The surface that the nanobody covered on its target, a bacterial amidohydrolase, ran from a helix rich in charged side chains, across several strands and a largely nonpolar loop, to the start of a second, short helix.

Target sequence: MPKLAIAHLREQGQDMVIVPLDSHFRYKTEDDQREIIEEIQEASMTAGLAGIVVPVWDNGGGRMGFIAPRNWHPFFKSINLRVVQANINKELSW

Starting nanobody: QVQLQESGGGLVQPGGSLRLSCAASGFTSDYGFLSWVRQAPGEGREWVSDIDWNGRFTYYADSVKGRFTIARDNVKNTLYLLMDSLKSDDTAVYYCARPPEYGGDPDGTDYWGQGTQVTVSS

Backbone model:
Amino acid sequence: MPKLAIAHLREQGQDMVIVPLDSHFRYKTEDDQREIIEEIQEASMTAGLAGIVVPVWDNGGGRMGFIAPRNWHPFFKSINLRVVQANINKELSW
Amino acid sequence: QVQLQESGGGLVQPGGSLRLSCAASGFTSDYGFLSWVRQAPGEGREWVSDIDWNGRFTYYADSVKGRFTIARDNVKNTLYLLMDSLKSDDTAVYYCARPPEYGGDPDGTDYWGQGTQVTVSS
Repeated sequence: MPKLAIAHLREQGQDMVIVPLDSHFRYKTEDDQREIIEEIQEASMTAGLAGIVVPVWDNGGGRMGFIAPRNWHPFFKSINLRVVQANINKELSW
Repeated sequence: QVQLQESGGGLVQPGGSLRLSCAASGFTSDYGFLSWVRQAPGEGREWVSDIDWNGRFTYYADSVKGRFTIARDNVKNTLYLLMDSLKSDDTAVYYCARPPEYGGDPDGTDYWGQGTQVTVSS
């Protein structure tokens, strides 16, 4: 039964499901990353959460990796994992 | 390995419609976003629209909202931009793009097509 701590936030009128993942996520194949993201997206929708899942991870060198729409990149570049952790407010399980 | 090729531009009158296409080849990544970005002569690039990998989430710049529709066909690996109610301000080269994932993309590469010209003139 997977469980994930998440930050479900609304920023600039956009709902976001921000999901901190293990730093090993970076090294997975694109197909594996897609499968992980889709599984979490389906769980978030089943839990009634609005918004697209944005995975975030420790990318080394003090940087946070993310996969998000181009329109959201300035926001995600302006924050880091400490900010995400401080905003954890829900748990997904499935 | 990913290549993007736009088509469907042309000359159209104000109020007219066009459908742009972007053929993707060598592209197997489905977890990222695809985008339309445009550039008018002598100006910087302006973001137009985003769509997620399966088309569930779409986003539009205020300047095109209600007039343009982004869509994708993952069977054909093709991105579309349906443009209605075109105005002279929409004149630009339109690019399809896959944005770089900040800090996390192993490729670190922002993929762009060569562009297709849209001209709205009476």

Every structure and every change in binding described here was computed, and none was measured at the bench. Residues are numbered sequentially along each chain, without an antibody numbering scheme. Each design was made by mutating the best nanobody so far, called the template.

Design 1 combined F57Y/P99L/Y102G and was computed to be strongly unfavorable. In the starting nanobody, F57 lay against target Q41, G51 and I52, P99 rested on target R70 and H73, and the backbone of Y102 formed a hydrogen bond with that of target F66. The mutant could not be placed reliably on the target, so its contacts offered no way to divide the blame.

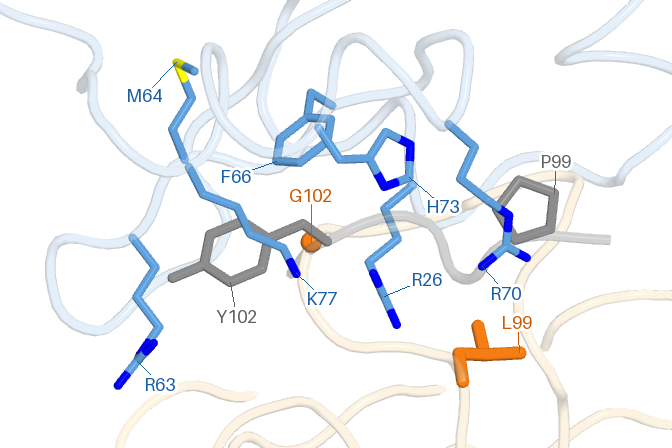
Y102G and P99L near target F66, R70 and H73, with old side chains in gray, new ones in orange and target residues in blue. Only one of the repeated predictions is pictured each time, with dashes for its possible hydrogen bonds; the text counts only contacts that most of the models share.

Design 2 carried Y102G alone, which was computed to be neutral. The backbone bond to target F66 gave way to glancing contact with target E30 and Q33. Elsewhere, binder D107 gained a salt bridge to target R63 while binder D30 lost one to target R34, so gains and losses may have canceled. The template stayed the same.

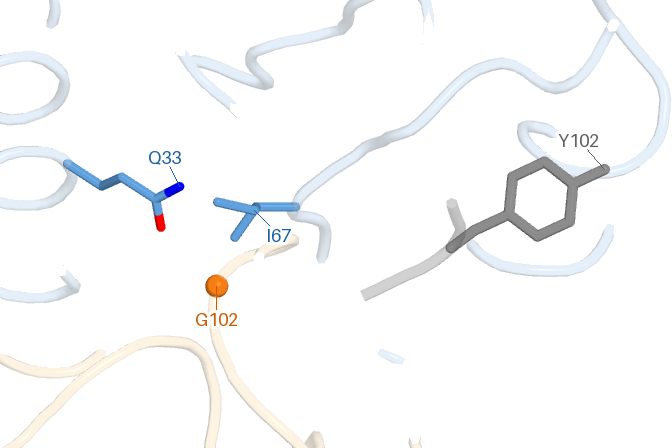
Y102G beside target Q33 and I67, with the old binder laid onto the new pose.

In design 3, P99A was computed to be favorable. The proline in CDR3 had pressed against target R70 and H73, whereas the smaller alanine only brushed them. Reduced contact does not explain a gain, although removing the proline ring may have let the loop settle differently. This design became the template.

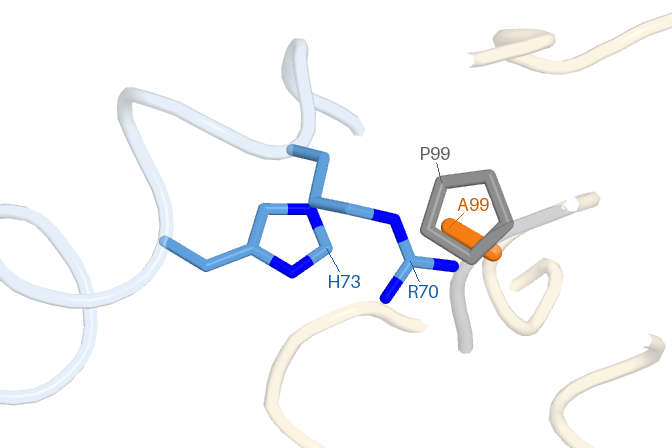
P99A next to target R70 and H73.

F33L, in design 4, was computed to be highly unfavorable. The CDR1 phenylalanine had covered a nonpolar patch made of target I52, I67, A68 and P69, and with leucine no dependable binding mode emerged. Leucine is also hydrophobic, which suggests that the patch needed the breadth and flatness of an aromatic ring.

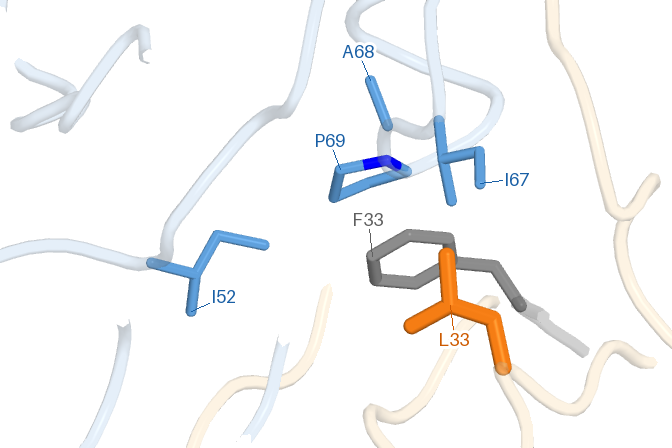
F33L at target I52, I67, A68 and P69.

Design 5 introduced Y31F/D52N/A99P/Y102G, a set computed to be favorable. In the template, Y31 touched target E30 and R34 and hydrogen-bonded to target Q33. F31 gave up that bond but lay against all three, along with target I37 and I67, a setting that plausibly suited a ring without a hydroxyl. N52 made less contact with target I52 than the aspartate had, and the restored P99 had no consistent partner.

G102 replaced the tyrosine's faint contacts with a backbone hydrogen bond to target E30. Binder S29 also gained a hydrogen bond to that glutamate, and binder D107 paired with target R63. No single mutation could be credited, and all four passed into the new template, undoing P99A.

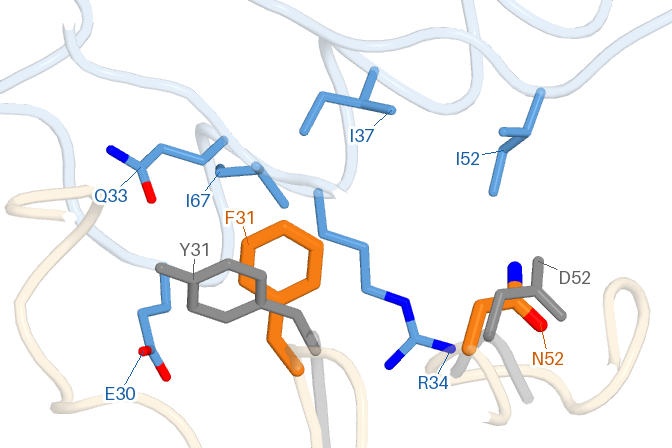
Y31F and D52N among target E30, Q33, R34, I37, I52 and I67.

For design 6, the mutation was F57T, and the computed effect was strongly unfavorable. The CDR2 phenylalanine had spanned target Q41, G51 and I52, while the mutant had no trustworthy placement. A target glycine leaves room for a ring to lie close to the backbone, and a short, polar threonine probably could not fill that space.

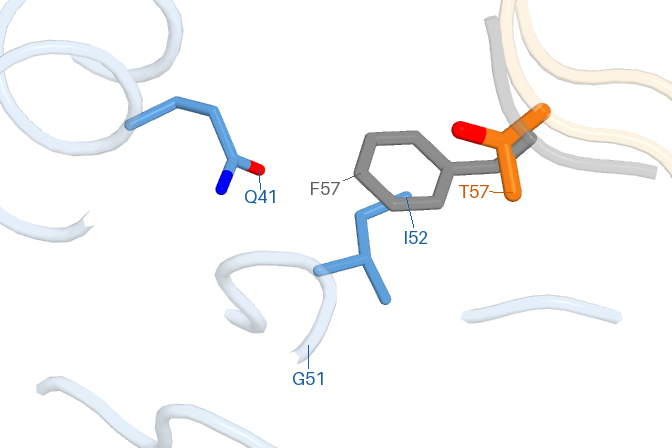
F57T on the earlier design's pose, with target Q41, G51 and I52.

Design 7, F31M/D50H/G103Y, was computed to be very unfavorable. It removed the ring at binder position 31, put bulk where G103 had grazed target E30, Q33 and W57, and replaced D50. That aspartate had sat against target P69 and R70 while hydrogen-bonding to the backbone of target R70 and N71. No convincing complex was predicted, and any of the three mutations could have contributed.

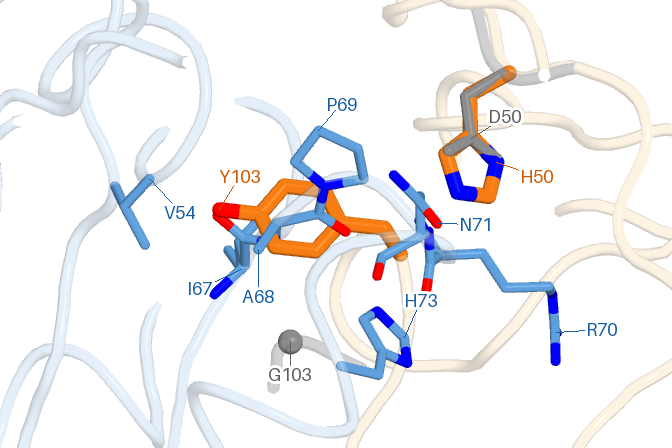
G103Y and D50H on the earlier design's pose, with target residues including I67, P69, R70 and N71.

Design 8 changed only one of those positions, with D50M, and was computed to be sharply unfavorable. The mutant's position on the target was uncertain, but the old contacts suggested a cause. Backbone NH groups at the start of a helix, where target R70 and N71 sat, are good partners for a compact carboxylate. Methionine is longer and has no comparable hydrogen-bond acceptor.

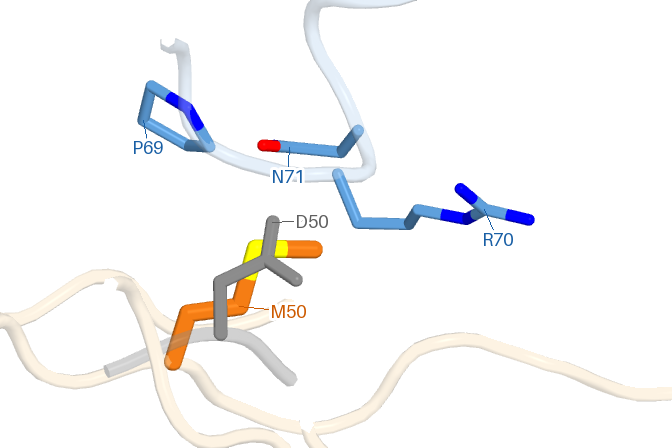
D50M beside target P69, R70 and N71.

The four mutations of design 9, R56Y/F57H/G103L/P106F, were together computed to be strongly unfavorable. In the template, R56 formed a salt bridge with target E42 and leaned on target M45, while P106 lay against target F66. The set removed that positive charge, made the ring at binder position 57 more polar and enlarged two CDR3 residues. Without a reliable model of the complex, these effects could not be separated.

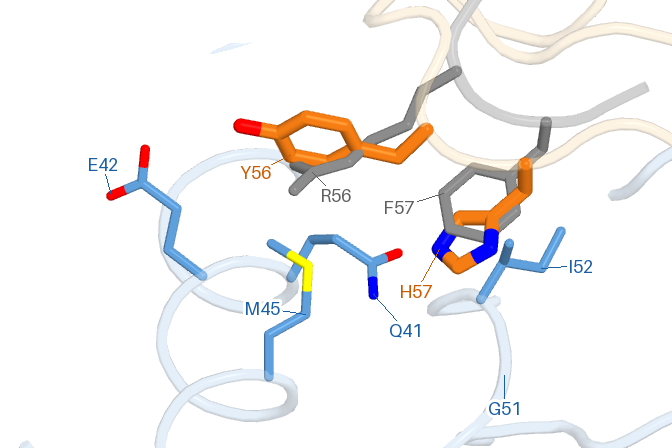
F57H and R56Y near target Q41, E42, M45, G51 and I52.

Design 10 brought in F33W/P100G/D110E and was computed to be favorable. W33 covered the same target residues as the phenylalanine, I52, I67, A68 and P69, perhaps more fully with its larger ring system. E110 kept the salt bridge to target R70 on a longer side chain, and G100, like the proline before it, hardly reached target E30.

Binder N54 gained a hydrogen bond to target E38, whereas binder F57 lost contact with target G51 and binder R98 lost its salt bridge to target E30. The gain belonged to the three mutations as a group, and all were carried forward in the template.

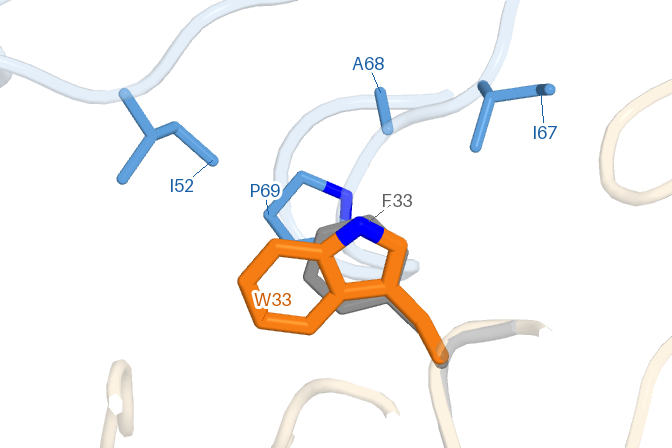
F33W over target I52, I67, A68 and P69.

With D50L/R98T/G104A, design 11 was computed to be highly unfavorable. R98 had only skimmed target E30, as G104 had target F66 and I67, but D50 had held the backbone of target R70 and N71. Leucine resembles aspartate in shape yet cannot accept those hydrogen bonds. That made D50L the likeliest cause, though it was not tested alone and the mutant gave no credible complex to inspect.

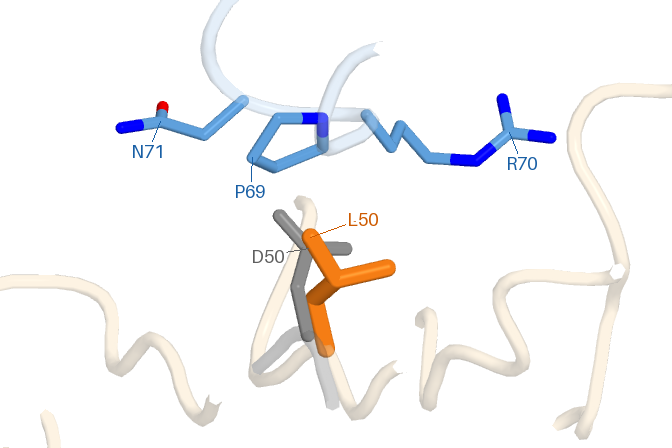
D50L on the earlier design's pose, with target P69, R70 and N71.

In design 12, F57Y was computed to make little difference. The tyrosine stayed on target I52 but lacked the phenylalanine's contact with target Q41. Set beside F57T, this suggested that the aromatic ring mattered and that an added hydroxyl was tolerated. The template kept F57.

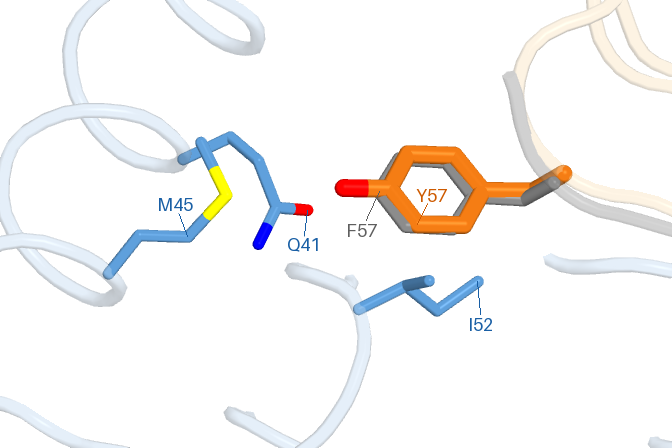
F57Y with target Q41, M45 and I52.

S29N/W33V/R56Y made up design 13, whose computed outcome was very unfavorable. S29 had hydrogen-bonded to target E30, W33 had covered the nonpolar patch, and R56 had paired with target E42. The new contacts could not be modelled with confidence. A valine too small for the patch would agree with the F33L result, but the other two mutations may also have cost something.

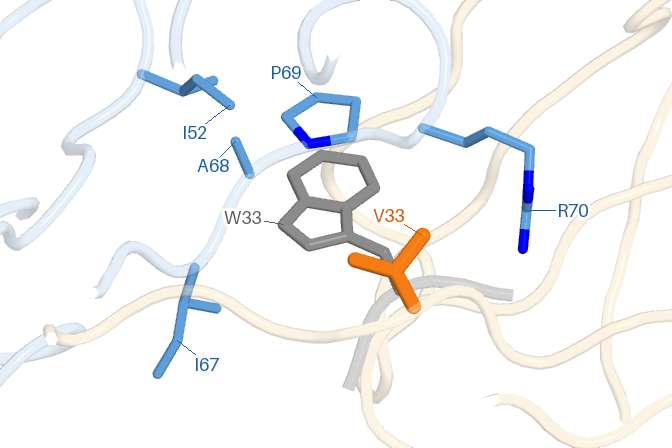
W33V on the earlier design's pose, with target I52, I67, A68, P69 and R70.

Design 14 contained just F31N and was computed to be strongly unfavorable. The asparagine still touched target E30 and R34 and formed a hydrogen bond with target Q33, but it no longer reached target I37 or I67. Binder W33 also lost target I67, and the hydrogen bonds from binder N54 to target E38 and from binder G102 to target E30 disappeared.

A new contact between binder W53 and target E38 and a restored salt bridge from binder R98 to target E30 did not compensate. At position 31, covering the two target isoleucines appeared to be worth more than a polar bond.

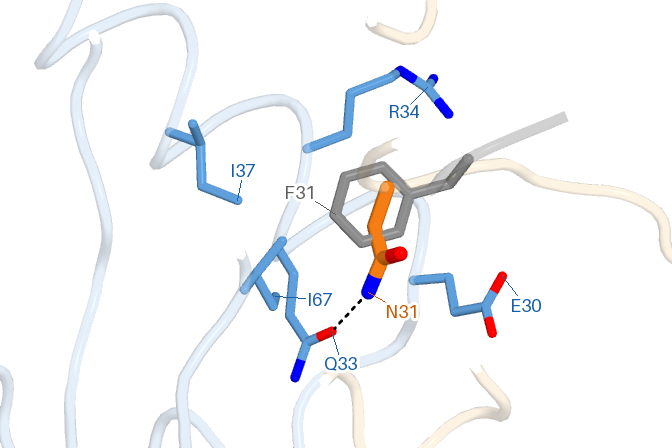
F31N among target E30, Q33, R34, I37 and I67.

Design 15, W33I/D50M/G104R, was computed to be heavily unfavorable and yielded no dependable structure. It took the aromatic ring off the target's nonpolar patch, removed the carboxylate facing target R70 and N71, and put a long, charged side chain where glycine had brushed target F66 and I67. D50M alone had been very costly in an earlier template, so the result said little about the other two.

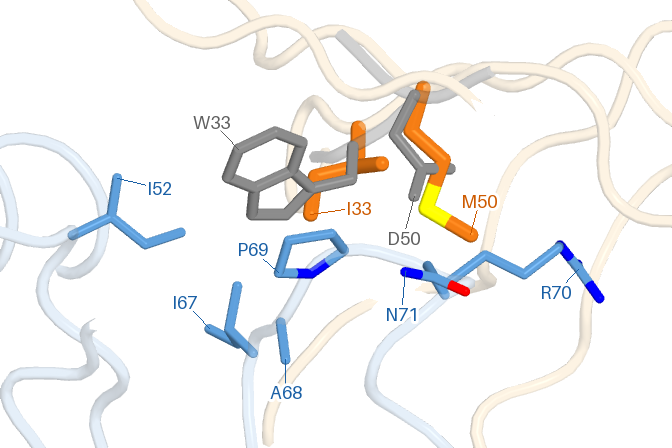
W33I and D50M on the earlier design's pose, with target I52 and I67 through N71.

When design 16 introduced D50W, the computed result was strongly unfavorable. The aspartate's bonds to the backbone of target R70 and N71 were not available to a bulky indole, and the mutant found no well-defined placement. Every replacement tried here, whether histidine, methionine, leucine or tryptophan, lacked the small anionic group that this site seemed to need.

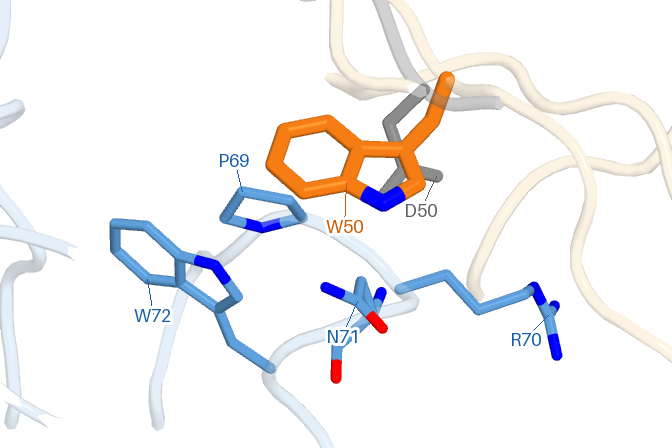
D50W on the earlier design's pose, with target P69, R70, N71 and W72.

Design 17 joined F31D/G104M/D107Y and was computed to be very unfavorable. It put a negative charge where F31 had met target E30, I37 and I67, enlarged the glycine near target F66, and removed the carboxylate that had paired with target R63. Each was a plausible liability, but the predicted complex was too uncertain to single one out.

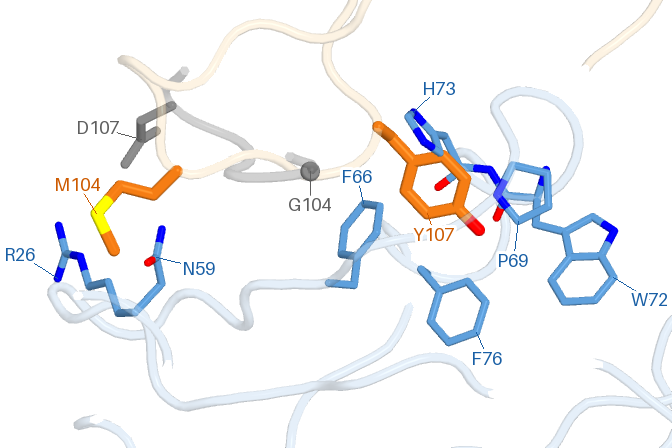
D107Y and G104M on the earlier design's pose, with target residues including N59, F66, P69 and H73.

The best design overall was design 10, computed to be far more favorable than the starting nanobody and modelled with a confident interface. It differed from the start by Y31F/F33W/D52N/P100G/Y102G/D110E.

Final nanobody: QVQLQESGGGLVQPGGSLRLSCAASGFTSDFGWLSWVRQAPGEGREWVSDINWNGRFTYYADSVKGRFTIARDNVKNTLYLLMDSLKSDDTAVYYCARPGEGGGDPDGTEYWGQGTQVTVSS

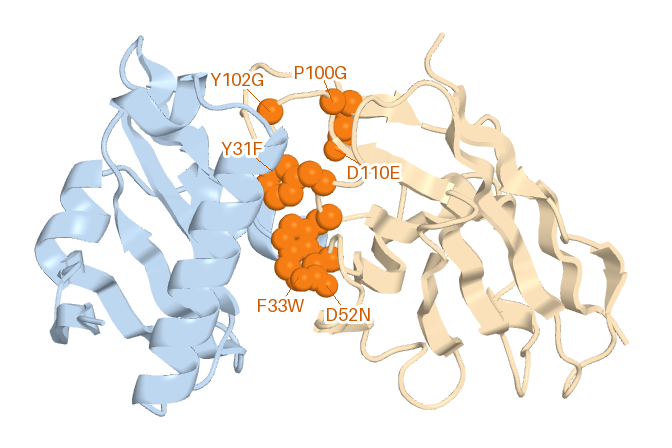
The whole final complex, with the target in pale blue, the binder in pale orange and side chains that differ from the start as orange spheres.

Against this target, the predictions favored aromatic rings at three binder positions: phenylalanine at 31, reaching target I37 and I67; tryptophan, as in the best design, or phenylalanine at 33, over target I52 and I67 through P69; and phenylalanine or tyrosine at 57, on target I52. Beside these, they favored aspartate at binder position 50, accepting hydrogen bonds from the backbone of target R70 and N71.

Around that core, the best model matched charges, pairing binder R56, D107 and E110 with target E42, R63 and R70, respectively, although none of these pairs was tested alone. Binder position 99 accepted proline or alanine, and 102 accepted tyrosine or glycine. Larger residues at binder G103 and G104 appeared only in unfavorable combinations, so their own cost remained unknown. What the predictions most clearly disfavored was replacing binder D50, or exchanging the rings at 31, 33 and 57 for smaller aliphatic or polar side chains.